Nanobody variants against the UDP-glucose dehydrogenase N-terminal region, one replacement at a time

The target is labelled simply UDP-glucose, but the chain is a protein whose sequence matches the N-terminal part of UDP-glucose 6-dehydrogenase. The binder is a nanobody, and both chains are numbered sequentially from their first residue.

Target sequence: MAPVQVKKICCIGAGYVGGPTCAVIALKCPDIQVTIVDLNQARVDAWNSPDFALPIYEPGLVDVVKEARGRNLFFSTDVDKGIQEADLIFVSVNTPTKKSGVGAGLLLT
Starting nanobody: QVQLQESGGGLVQAGGSLRLSCAASGSISSKYNMTWYRQAPGKQREWVATMGYSGALYYASSVEGRFTLSRDNAKNTVYLQMNSLKPEDTAVYYCNLFEKRRTYWGQGTQVTVSS

Predicted complex (target, then binder):
């Protein structure tokens, strides 16, 4: 079976799981464009802050975003366009504690 | 190296429109991303809009529905169409280009919206 050529990933959900997880993917895979989408515009604005006033705290996360954002990591509210353009979709389900561990699912479109 | 030139700023009455340009010159590939930021006096610089190299368009909540990005690939230029301008849109607007691990900034263009 030939491998799928992944060039664009869409990560649905910029919360505590989706944000950091997909940002690390962008850092480690510089040839893949990673777009993190979330309907919450204020959260997206915070992820895009030029002063890196990110909406969540995790050790090392600011350094990841400094390296990858603008390179191959993007944050947006345009969920439909992100999905339509993606080769691979991660879904960060917004169910609280029971699904918050590694809540991302793969959806190959 | 890549050089960025913003243009199209100026003084406009509230409700008016301006079209900003960010032209890239020099040796540049077709795989670049452009982001507009703005900074008003005494305020933090804020994100306005981003165009990904695949053509994806993203806007800050404060400009959604009023500002529109577009590009002219033949001229390596990205445009920011600003409609229904408000006094709170008054700022220096900066374009930022990211290409092949390098970030480039323009010098900025002043937009002043009078009430």
């Amino acid at each position: 079976m030939a491998p799928v050529q992944v060039k664009k990933i869409c990560c649905i959900g910029a919360g505590y799981v989706g944000g950091p997880t997909c940002a690390v993917i962008a850092l480690k895979c510089p040839d893949i464009q990673v777009t993190i989408v979330d309907l919450n515009q204020a959260r997206v604005d915070a992820w895009n802050s030029p002063d890196f006033a990110l909406p969540i705290y995790e050790p090392g996360l600011v350094d990841v975003v400094k390296e990858a954002r603008g390179r191959n990591l993007f944050f947006s509210t345009d969920v439909d366009k992100g999905i339509q353009e993606a080769d691979l979709i991660f879904v960060s389900v917004n169910t609280p504690t029971k699904k918050s561990g590694v809540g991302a699912g793969l959806l190959l479109t | 190296q890549v050089q960025l030139q913003e243009s199209g700023g100026g003084l406009v009455q509230a409700g008016g429109s301006l079209r900003l340009s960010c032209a890239a010159s020099g040796s540049i590939s077709s795989k670049y991303n452009m982001t507009w930021y703005r900074q008003a006096p005494g305020k933090q610089r804020e994100w306005v809009a981003t165009m990904g190299y695949s053509g994806a368009l993203y806007y800050a909540s404060s400009v959604e529905g009023r500002f529109t990005l577009s590009r002219d690939n033949a001229k390596n230029t990205v445009y920011l169409q600003m409609n229904s301008l408000k006094p709170e849109d008054t700022a220096v607007y900066y374009c930022n280009l990211f290409e092949k691990r390098r970030t480039y900034w323009g010098q900025g263009t002043q937009v002043t919206v009078s009430s």

The structures and the binding outcomes below were all computed; nobody has measured an affinity to back them up.

The first variant was T50R, in CDR2 of the nanobody. Thr50 had no steady contact with the target in the starting design, so this replacement put a long, positively charged side chain where a small polar one had been doing little. It ranked worse than the starting design, which stayed the best design so far. The model gave no trustworthy placement for Arg50, so its contacts can't be read. Arginine's much greater size and its charge are both possible reasons, and this variant doesn't separate them.

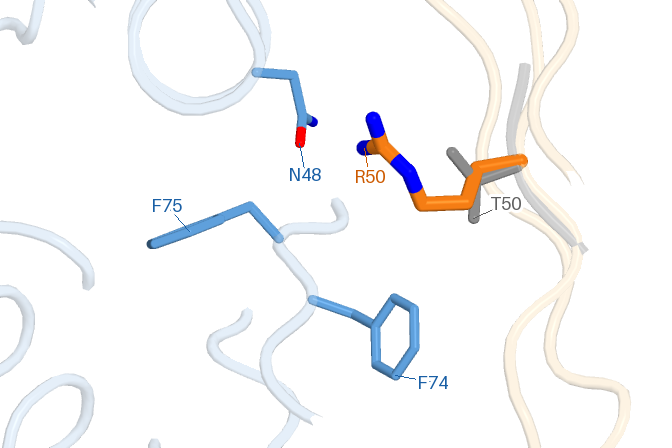
Close-up of T50R laid onto the earlier design's pose, with the old side chain in gray, the new one in orange and target residues Asn48, Phe74 and Phe75 in blue. Throughout, dashed lines are the polar contacts of just the one model drawn; the discussion ignores those that don't recur across predictions.

Next came Y58W, also in CDR2. The binder's Tyr58 sat against Thr35 and Ser76 of the target, and the replacement exchanged one aromatic side chain for a larger one. Predicted binding was greatly improved, and Trp58 was carried forward in the new best design so far. Trp58 kept the contacts with Thr35 and Ser76 and added Phe74, Lys81 and Gly82, while the binder's Trp47 lost its packing against Asp45. The likely reason is the larger aromatic surface, which covered more of the target than that small loss gave up.

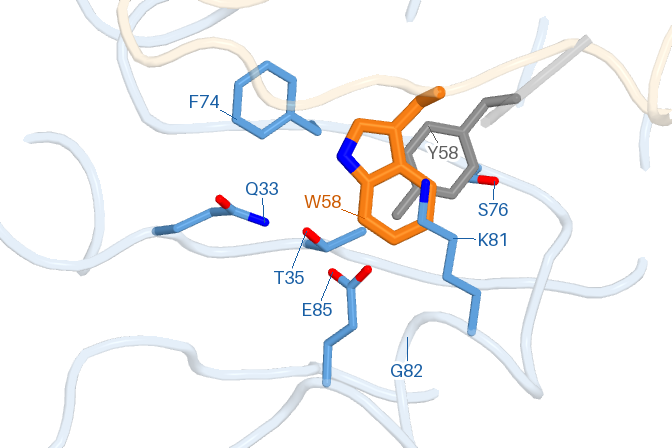
Close-up of Y58W with target residues Gln33, Thr35, Phe74, Ser76, Lys81, Gly82 and Glu85.

The neighbouring position was tried next, with Y59V. Tyr59 only grazed the target's Ser76, so this swapped a large aromatic residue for a small aliphatic one at the edge of the contact area. The variant was a poorer predicted binder than the best design so far, and Tyr59 was kept. Val59 grazed Ser76 just as Tyr59 had, so the target contacts don't explain the drop.

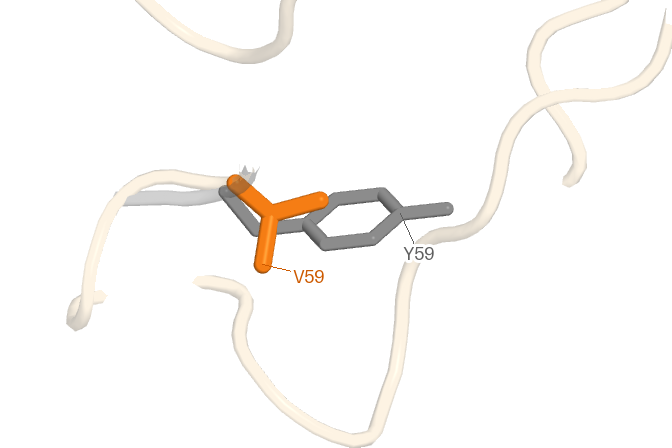
Close-up of Y59V, where no target residue is close enough to be drawn.

The following variant moved to CDR1 with N33Y. Asn33 packed against Gly70, in a target loop, and the replacement traded a compact amide for a bulky aromatic ring. It ranked far worse, so Asn33 stayed. The model no longer placed the complex with any confidence, which leaves no new contacts to describe. Tyrosine is much larger than asparagine and also lacks its amide, and either difference could be responsible.

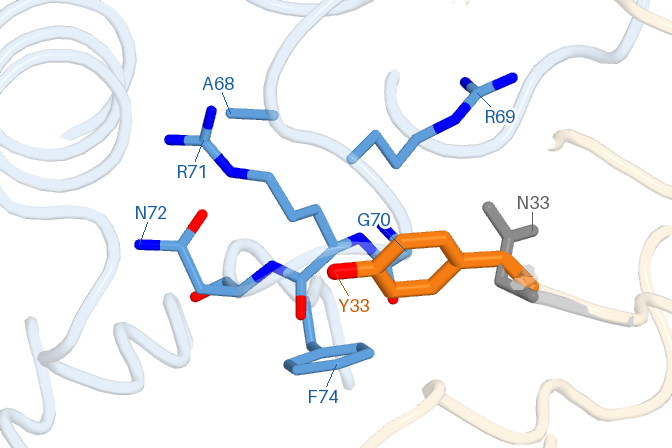
Close-up of N33Y laid onto the earlier design's pose, with target residues Ala68, Arg69, Gly70, Arg71, Asn72 and Phe74.

N33T tested the same position with a side chain slightly smaller than asparagine. The residue being replaced was again the Asn33 that packed on the target's Gly70. This too was a much poorer predicted binder, and the best design so far was unchanged. Thr33 had no reliable placement. Since threonine is small, excess bulk can't be the whole story at this position; the loss of the amide would fit both results.

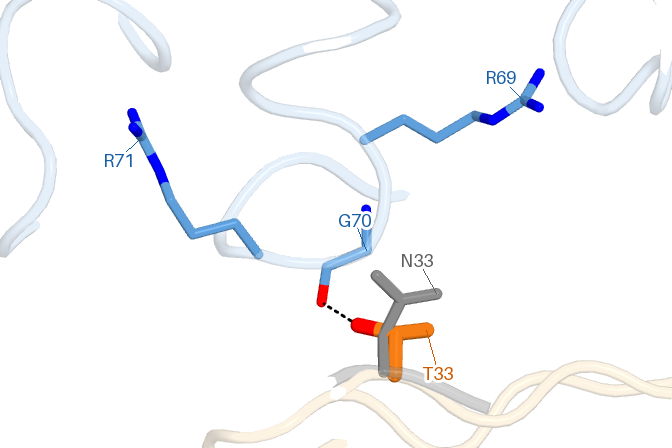
Close-up of N33T with target residues Arg69, Gly70 and Arg71.

Two replacements then came together, N33W/Y53E. Asn33 was the residue touching Gly70. Tyr53, in CDR2, shared a backbone-to-backbone hydrogen bond with Gly70 and packed against both Gly70 and Arg71. The double variant put a large aromatic residue in CDR1 and a negative charge in CDR2. Its predicted binding was strongly reduced, and neither replacement was kept. Neither new residue was placed confidently. Both changes faced the same target loop, so the result doesn't show which did the damage, or whether both did.

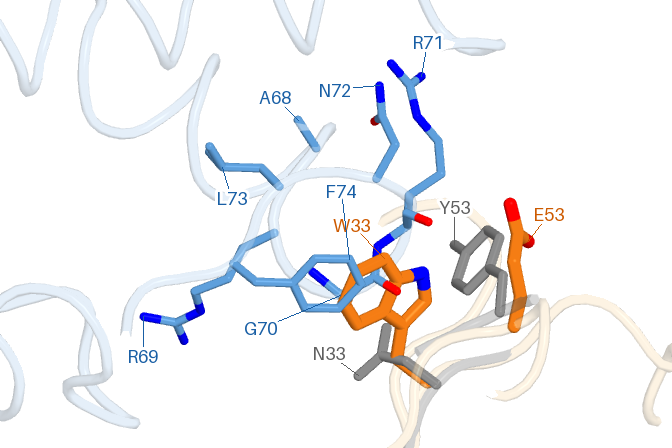
Close-up of N33W/Y53E laid onto the earlier design's pose, with target residues Ala68, Arg69, Gly70, Arg71, Asn72, Leu73 and Phe74.

Y53D changed position 53 alone. It removed the tyrosine ring that lay against Gly70 and Arg71 and put a short acidic side chain in its place, next to a positively charged target residue. One might expect the charge pairing to help, but the variant ranked far lower than the best design so far, and Tyr53 was retained. No dependable pose came out of the model. The contacts don't account for the fall; they show only that an acid near Arg71 was not enough to rescue this variant.

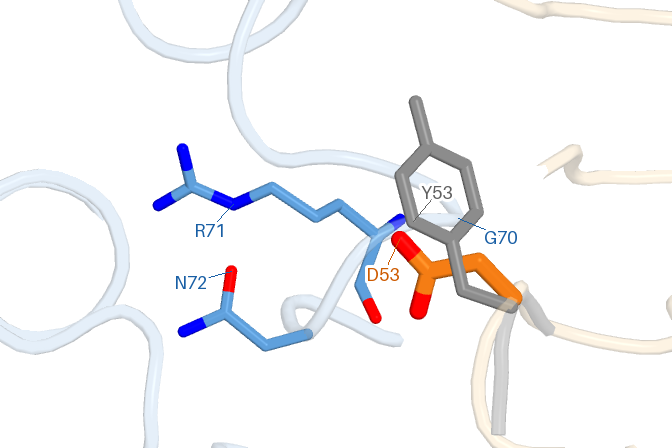
Close-up of Y53D laid onto the earlier design's pose, with target residues Gly70, Arg71 and Asn72.

Attention then shifted to CDR3 with F98L. Phe98 packed against Lys66, on a target helix, and the replacement exchanged its ring for a smaller, more flexible hydrophobic side chain. This was a better predicted binder, so Leu98 joined Trp58 in the best design so far. Leu98 kept Lys66 and also reached Phe52, while the binder's Arg101 gained packing against Glu67. A plausible reason is that the smaller side chain settled more easily among its neighbours while still offering a greasy surface to Phe52.

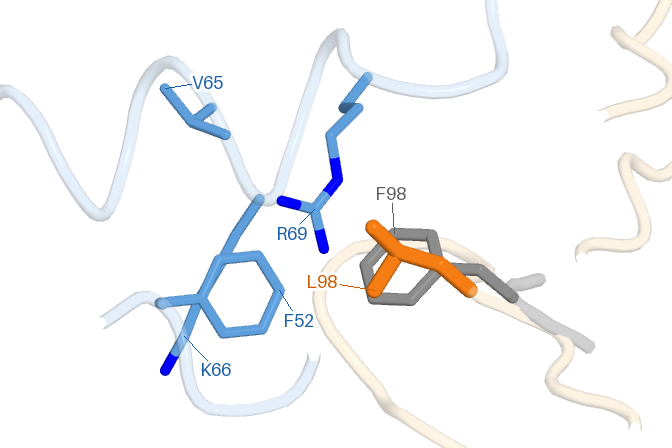
Close-up of F98L with target residues Phe52, Val65, Lys66 and Arg69.

R101D was the next variant, also in CDR3. Arg101 packed against Asp63, Lys66 and Glu67 and formed a salt bridge with Glu67, so this replacement reversed the charge facing two acidic target residues. Predicted binding was reduced by a wide margin, and Arg101 stayed. Asp101 could not be placed with confidence. Losing the salt bridge and setting a negative charge near Asp63 and Glu67 is a likely cause.

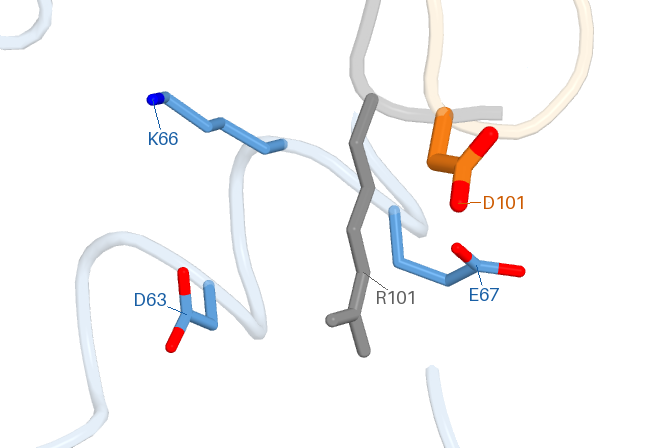
Close-up of R101D laid onto the earlier design's pose, with target residues Asp63, Lys66 and Glu67.

Another pair followed, T50I/K100L. In this background Thr50 packed against Phe74, while Lys100, in CDR3, only brushed Glu67. Both replacements made the binder more hydrophobic, and the second also removed a positive charge. The pair ranked much worse than the best design so far, and both were dropped. With no confident placement for either residue, the loss can't be assigned to Ile50 or to Leu100.

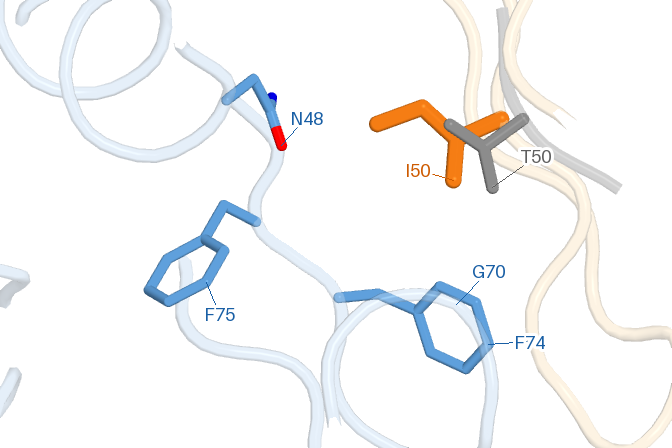
Close-up of T50I laid onto the earlier design's pose, with target residues Asn48, Gly70, Phe74 and Phe75.

Y53D was then tried again, this time with Leu98 in place of Phe98. Tyr53 still had its backbone hydrogen bond with Gly70 and its packing on Gly70 and Arg71. The outcome matched the earlier attempt: a far poorer predicted binder, with Tyr53 kept. Once more the model found no pose worth trusting. The improvement at position 98 had not made aspartate tolerable here, and the contacts still give no clear reason.

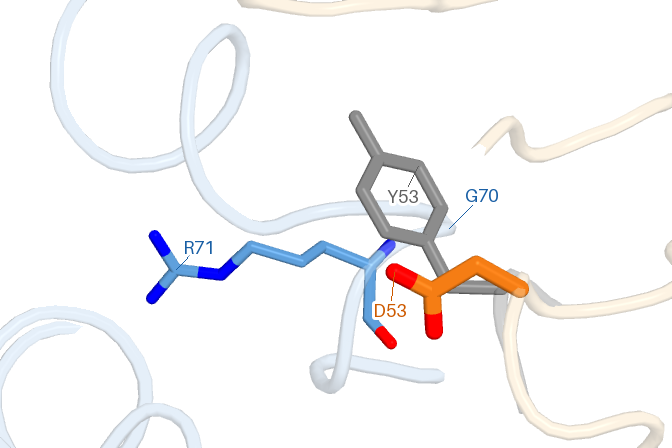
Close-up of Y53D laid onto the earlier design's pose, with target residues Gly70 and Arg71.

G52N altered a neighbour of Tyr53 in CDR2. Gly52 lightly touched Gly70 and Phe74 of the target, and the replacement added a polar side chain where there had been none. The variant ranked far lower, and Gly52 was kept. Asn52 had no reliable position. Glycine is both the smallest and the most flexible residue, so crowding or lost flexibility in the loop could explain the result.

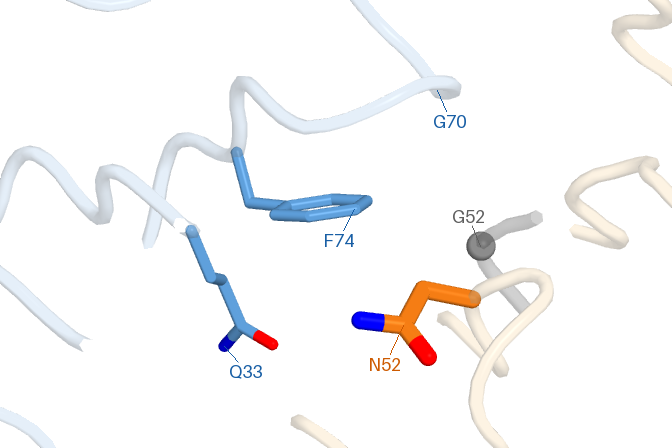
Close-up of G52N with target residues Gln33, Gly70 and Phe74.

The next variant paired two CDR3 replacements, L98I/R101N. Leu98 packed on Phe52 and Lys66, and Arg101 held its salt bridge with Glu67 along with its contacts to Asp63 and Lys66. Isoleucine is a close relative of leucine, branched nearer the backbone, whereas asparagine gives up arginine's charge and much of its length. Predicted binding was much reduced, and both original residues stayed. Neither new side chain was confidently placed, and the pair alone doesn't say which replacement was at fault.

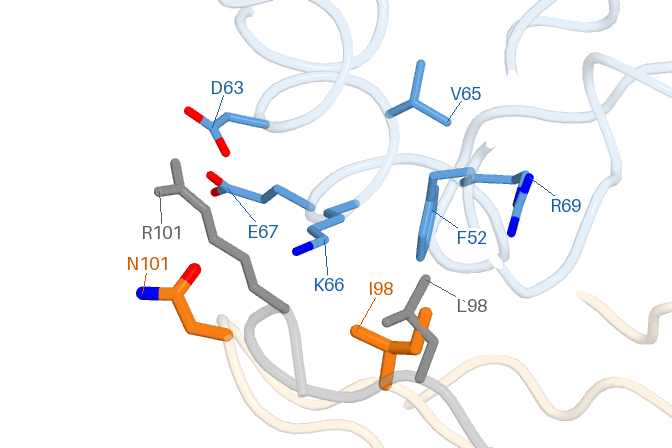
Close-up of L98I/R101N with target residues Phe52, Asp63, Val65, Lys66, Glu67 and Arg69.

R101N on its own came next, with Leu98 left in place. It removed the same salt bridge to Glu67 and the same packing on Asp63, Lys66 and Glu67. By itself it was a far poorer predicted binder, so Arg101 was retained. The pose was again unreliable. Asparagine is polar but uncharged, which suggests that polarity can't stand in for a positive charge beside these acids. This replacement was enough to cause a large loss, though the effect of L98I remains unknown.

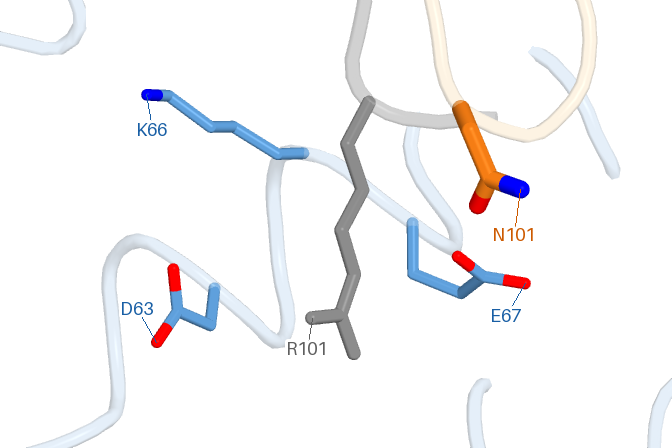
Close-up of R101N laid onto the earlier design's pose, with target residues Asp63, Lys66 and Glu67.

R101Y asked whether a large aromatic side chain could do the job at that position instead. Arg101 had the same contacts as before, including the salt bridge to Glu67. The variant ranked far worse than the best design so far, and the arginine stayed. Tyr101 had no confident placement. Tyrosine offers size but no positive charge, which again points to the charge as the missing feature.

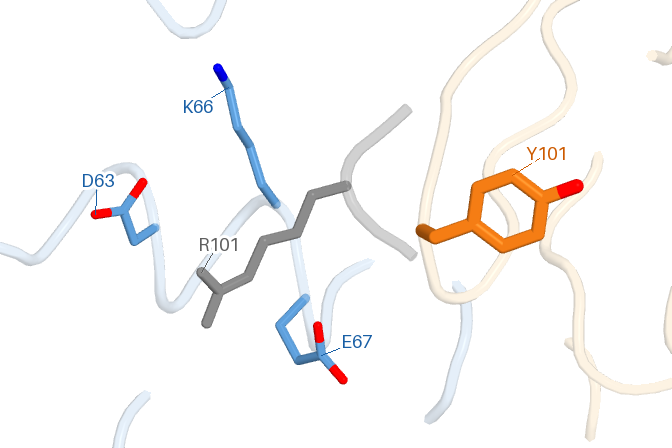
Close-up of R101Y laid onto the earlier design's pose, with target residues Asp63, Lys66 and Glu67.

N33Q returned to CDR1. Asn33 still packed against the target's Gly70, and glutamine keeps the amide but carries it on a longer side chain. Predicted binding was sharply reduced, and Asn33 remained. No trustworthy pose emerged. Keeping the amide was therefore not sufficient, and the inference that best fits the replacements here is that asparagine's size and its amide are needed together.

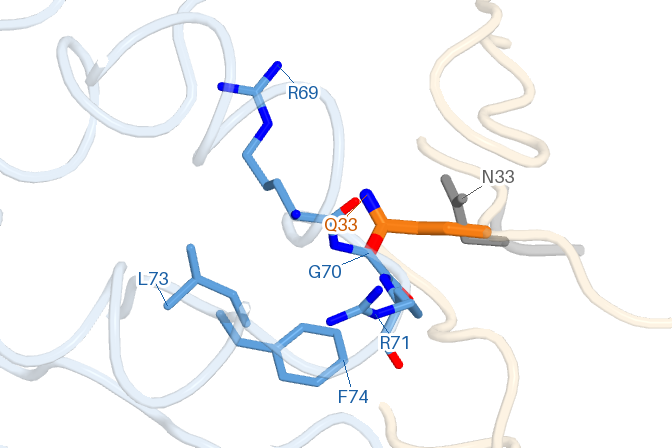
Close-up of N33Q laid onto the earlier design's pose, with target residues Arg69, Gly70, Arg71, Leu73 and Phe74.

Y53N/W58F then changed two CDR2 positions at once. Tyr53 had its backbone hydrogen bond with Gly70 and its packing on Gly70 and Arg71, while Trp58 packed on Thr35, Phe74, Ser76 and Lys81. The variant was a better predicted binder, and both replacements were carried forward. Asn53 kept the backbone hydrogen bond and the packing on Arg71, and Phe58 kept Thr35, Phe74 and Ser76 but gave up Lys81. Elsewhere, Leu98 gained Arg69. The retained contacts suggest why the changes were tolerated, but the two were never separated, so neither can be credited with the gain.

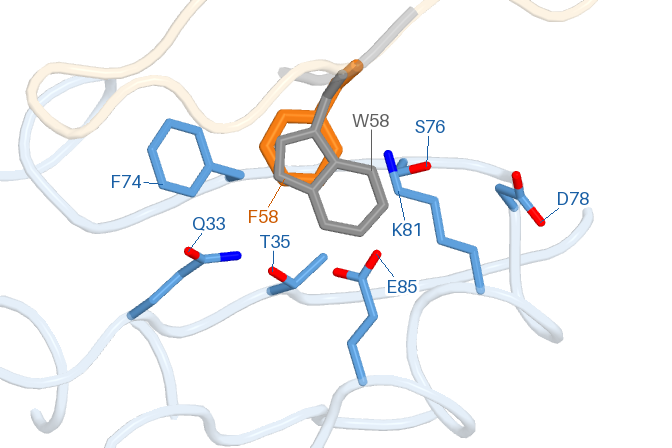
Close-up of W58F with target residues Gln33, Thr35, Phe74, Ser76, Asp78, Lys81 and Glu85.

That variant was the best overall, and it ranked far better than the starting design. It differs from the start at three positions: Asn53, Phe58 and Leu98.

Final nanobody: QVQLQESGGGLVQAGGSLRLSCAASGSISSKYNMTWYRQAPGKQREWVATMGNSGALFYASSVEGRFTLSRDNAKNTVYLQMNSLKPEDTAVYYCNLLEKRRTYWGQGTQVTVSS

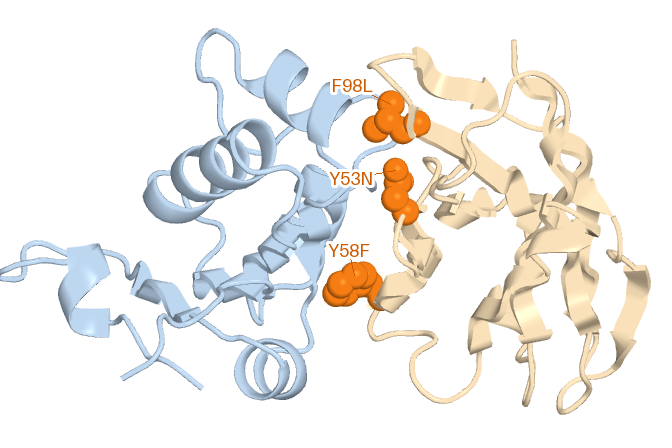
The whole final complex, with the target in pale blue, the binder in pale orange and the side chains that differ from the start as orange spheres.

For this target, the predictions favor a binder that meets three neighbouring areas. Around Thr35, Phe74 and Ser76, position 58 wants an aromatic side chain: tryptophan far outranked tyrosine, and phenylalanine was accepted in a better design, though only alongside Y53N. Thr50 and Ala56 also pack on Phe74. Arginine at 50 ranked worse, and isoleucine failed only in company with K100L, so the case against it is open.

At the Gly70 and Arg71 loop, the predictions favor asparagine at 33, since tyrosine, threonine and glutamine each ranked far worse, as did tryptophan paired with Y53E. Glycine is preferred over asparagine at 52. Position 53 accepted tyrosine, and asparagine in the final pair, but aspartate failed twice; glutamate was tried only with N33W, so its own effect is uncertain.

Near Asp63 and Glu67, arginine at 101 looks essential, and acidic, neutral polar and aromatic replacements are all best avoided. Beside it, leucine at 98 suits Phe52, Lys66 and Arg69 better than phenylalanine did, while isoleucine was never tested alone.

The framework helps as well. Tyr37, Arg45 and Trp105 pack on the target's Pro50, and Trp47 packs on Val44 and Asn48. The side chain of Tyr37 also hydrogen-bonds to Arg69 and to the backbone of Asn48. None of these four was varied, so keeping them is the cautious choice. Glu64 lies near the target's Asp78, a pairing of like charges that might be worth relieving, though no variant tested it.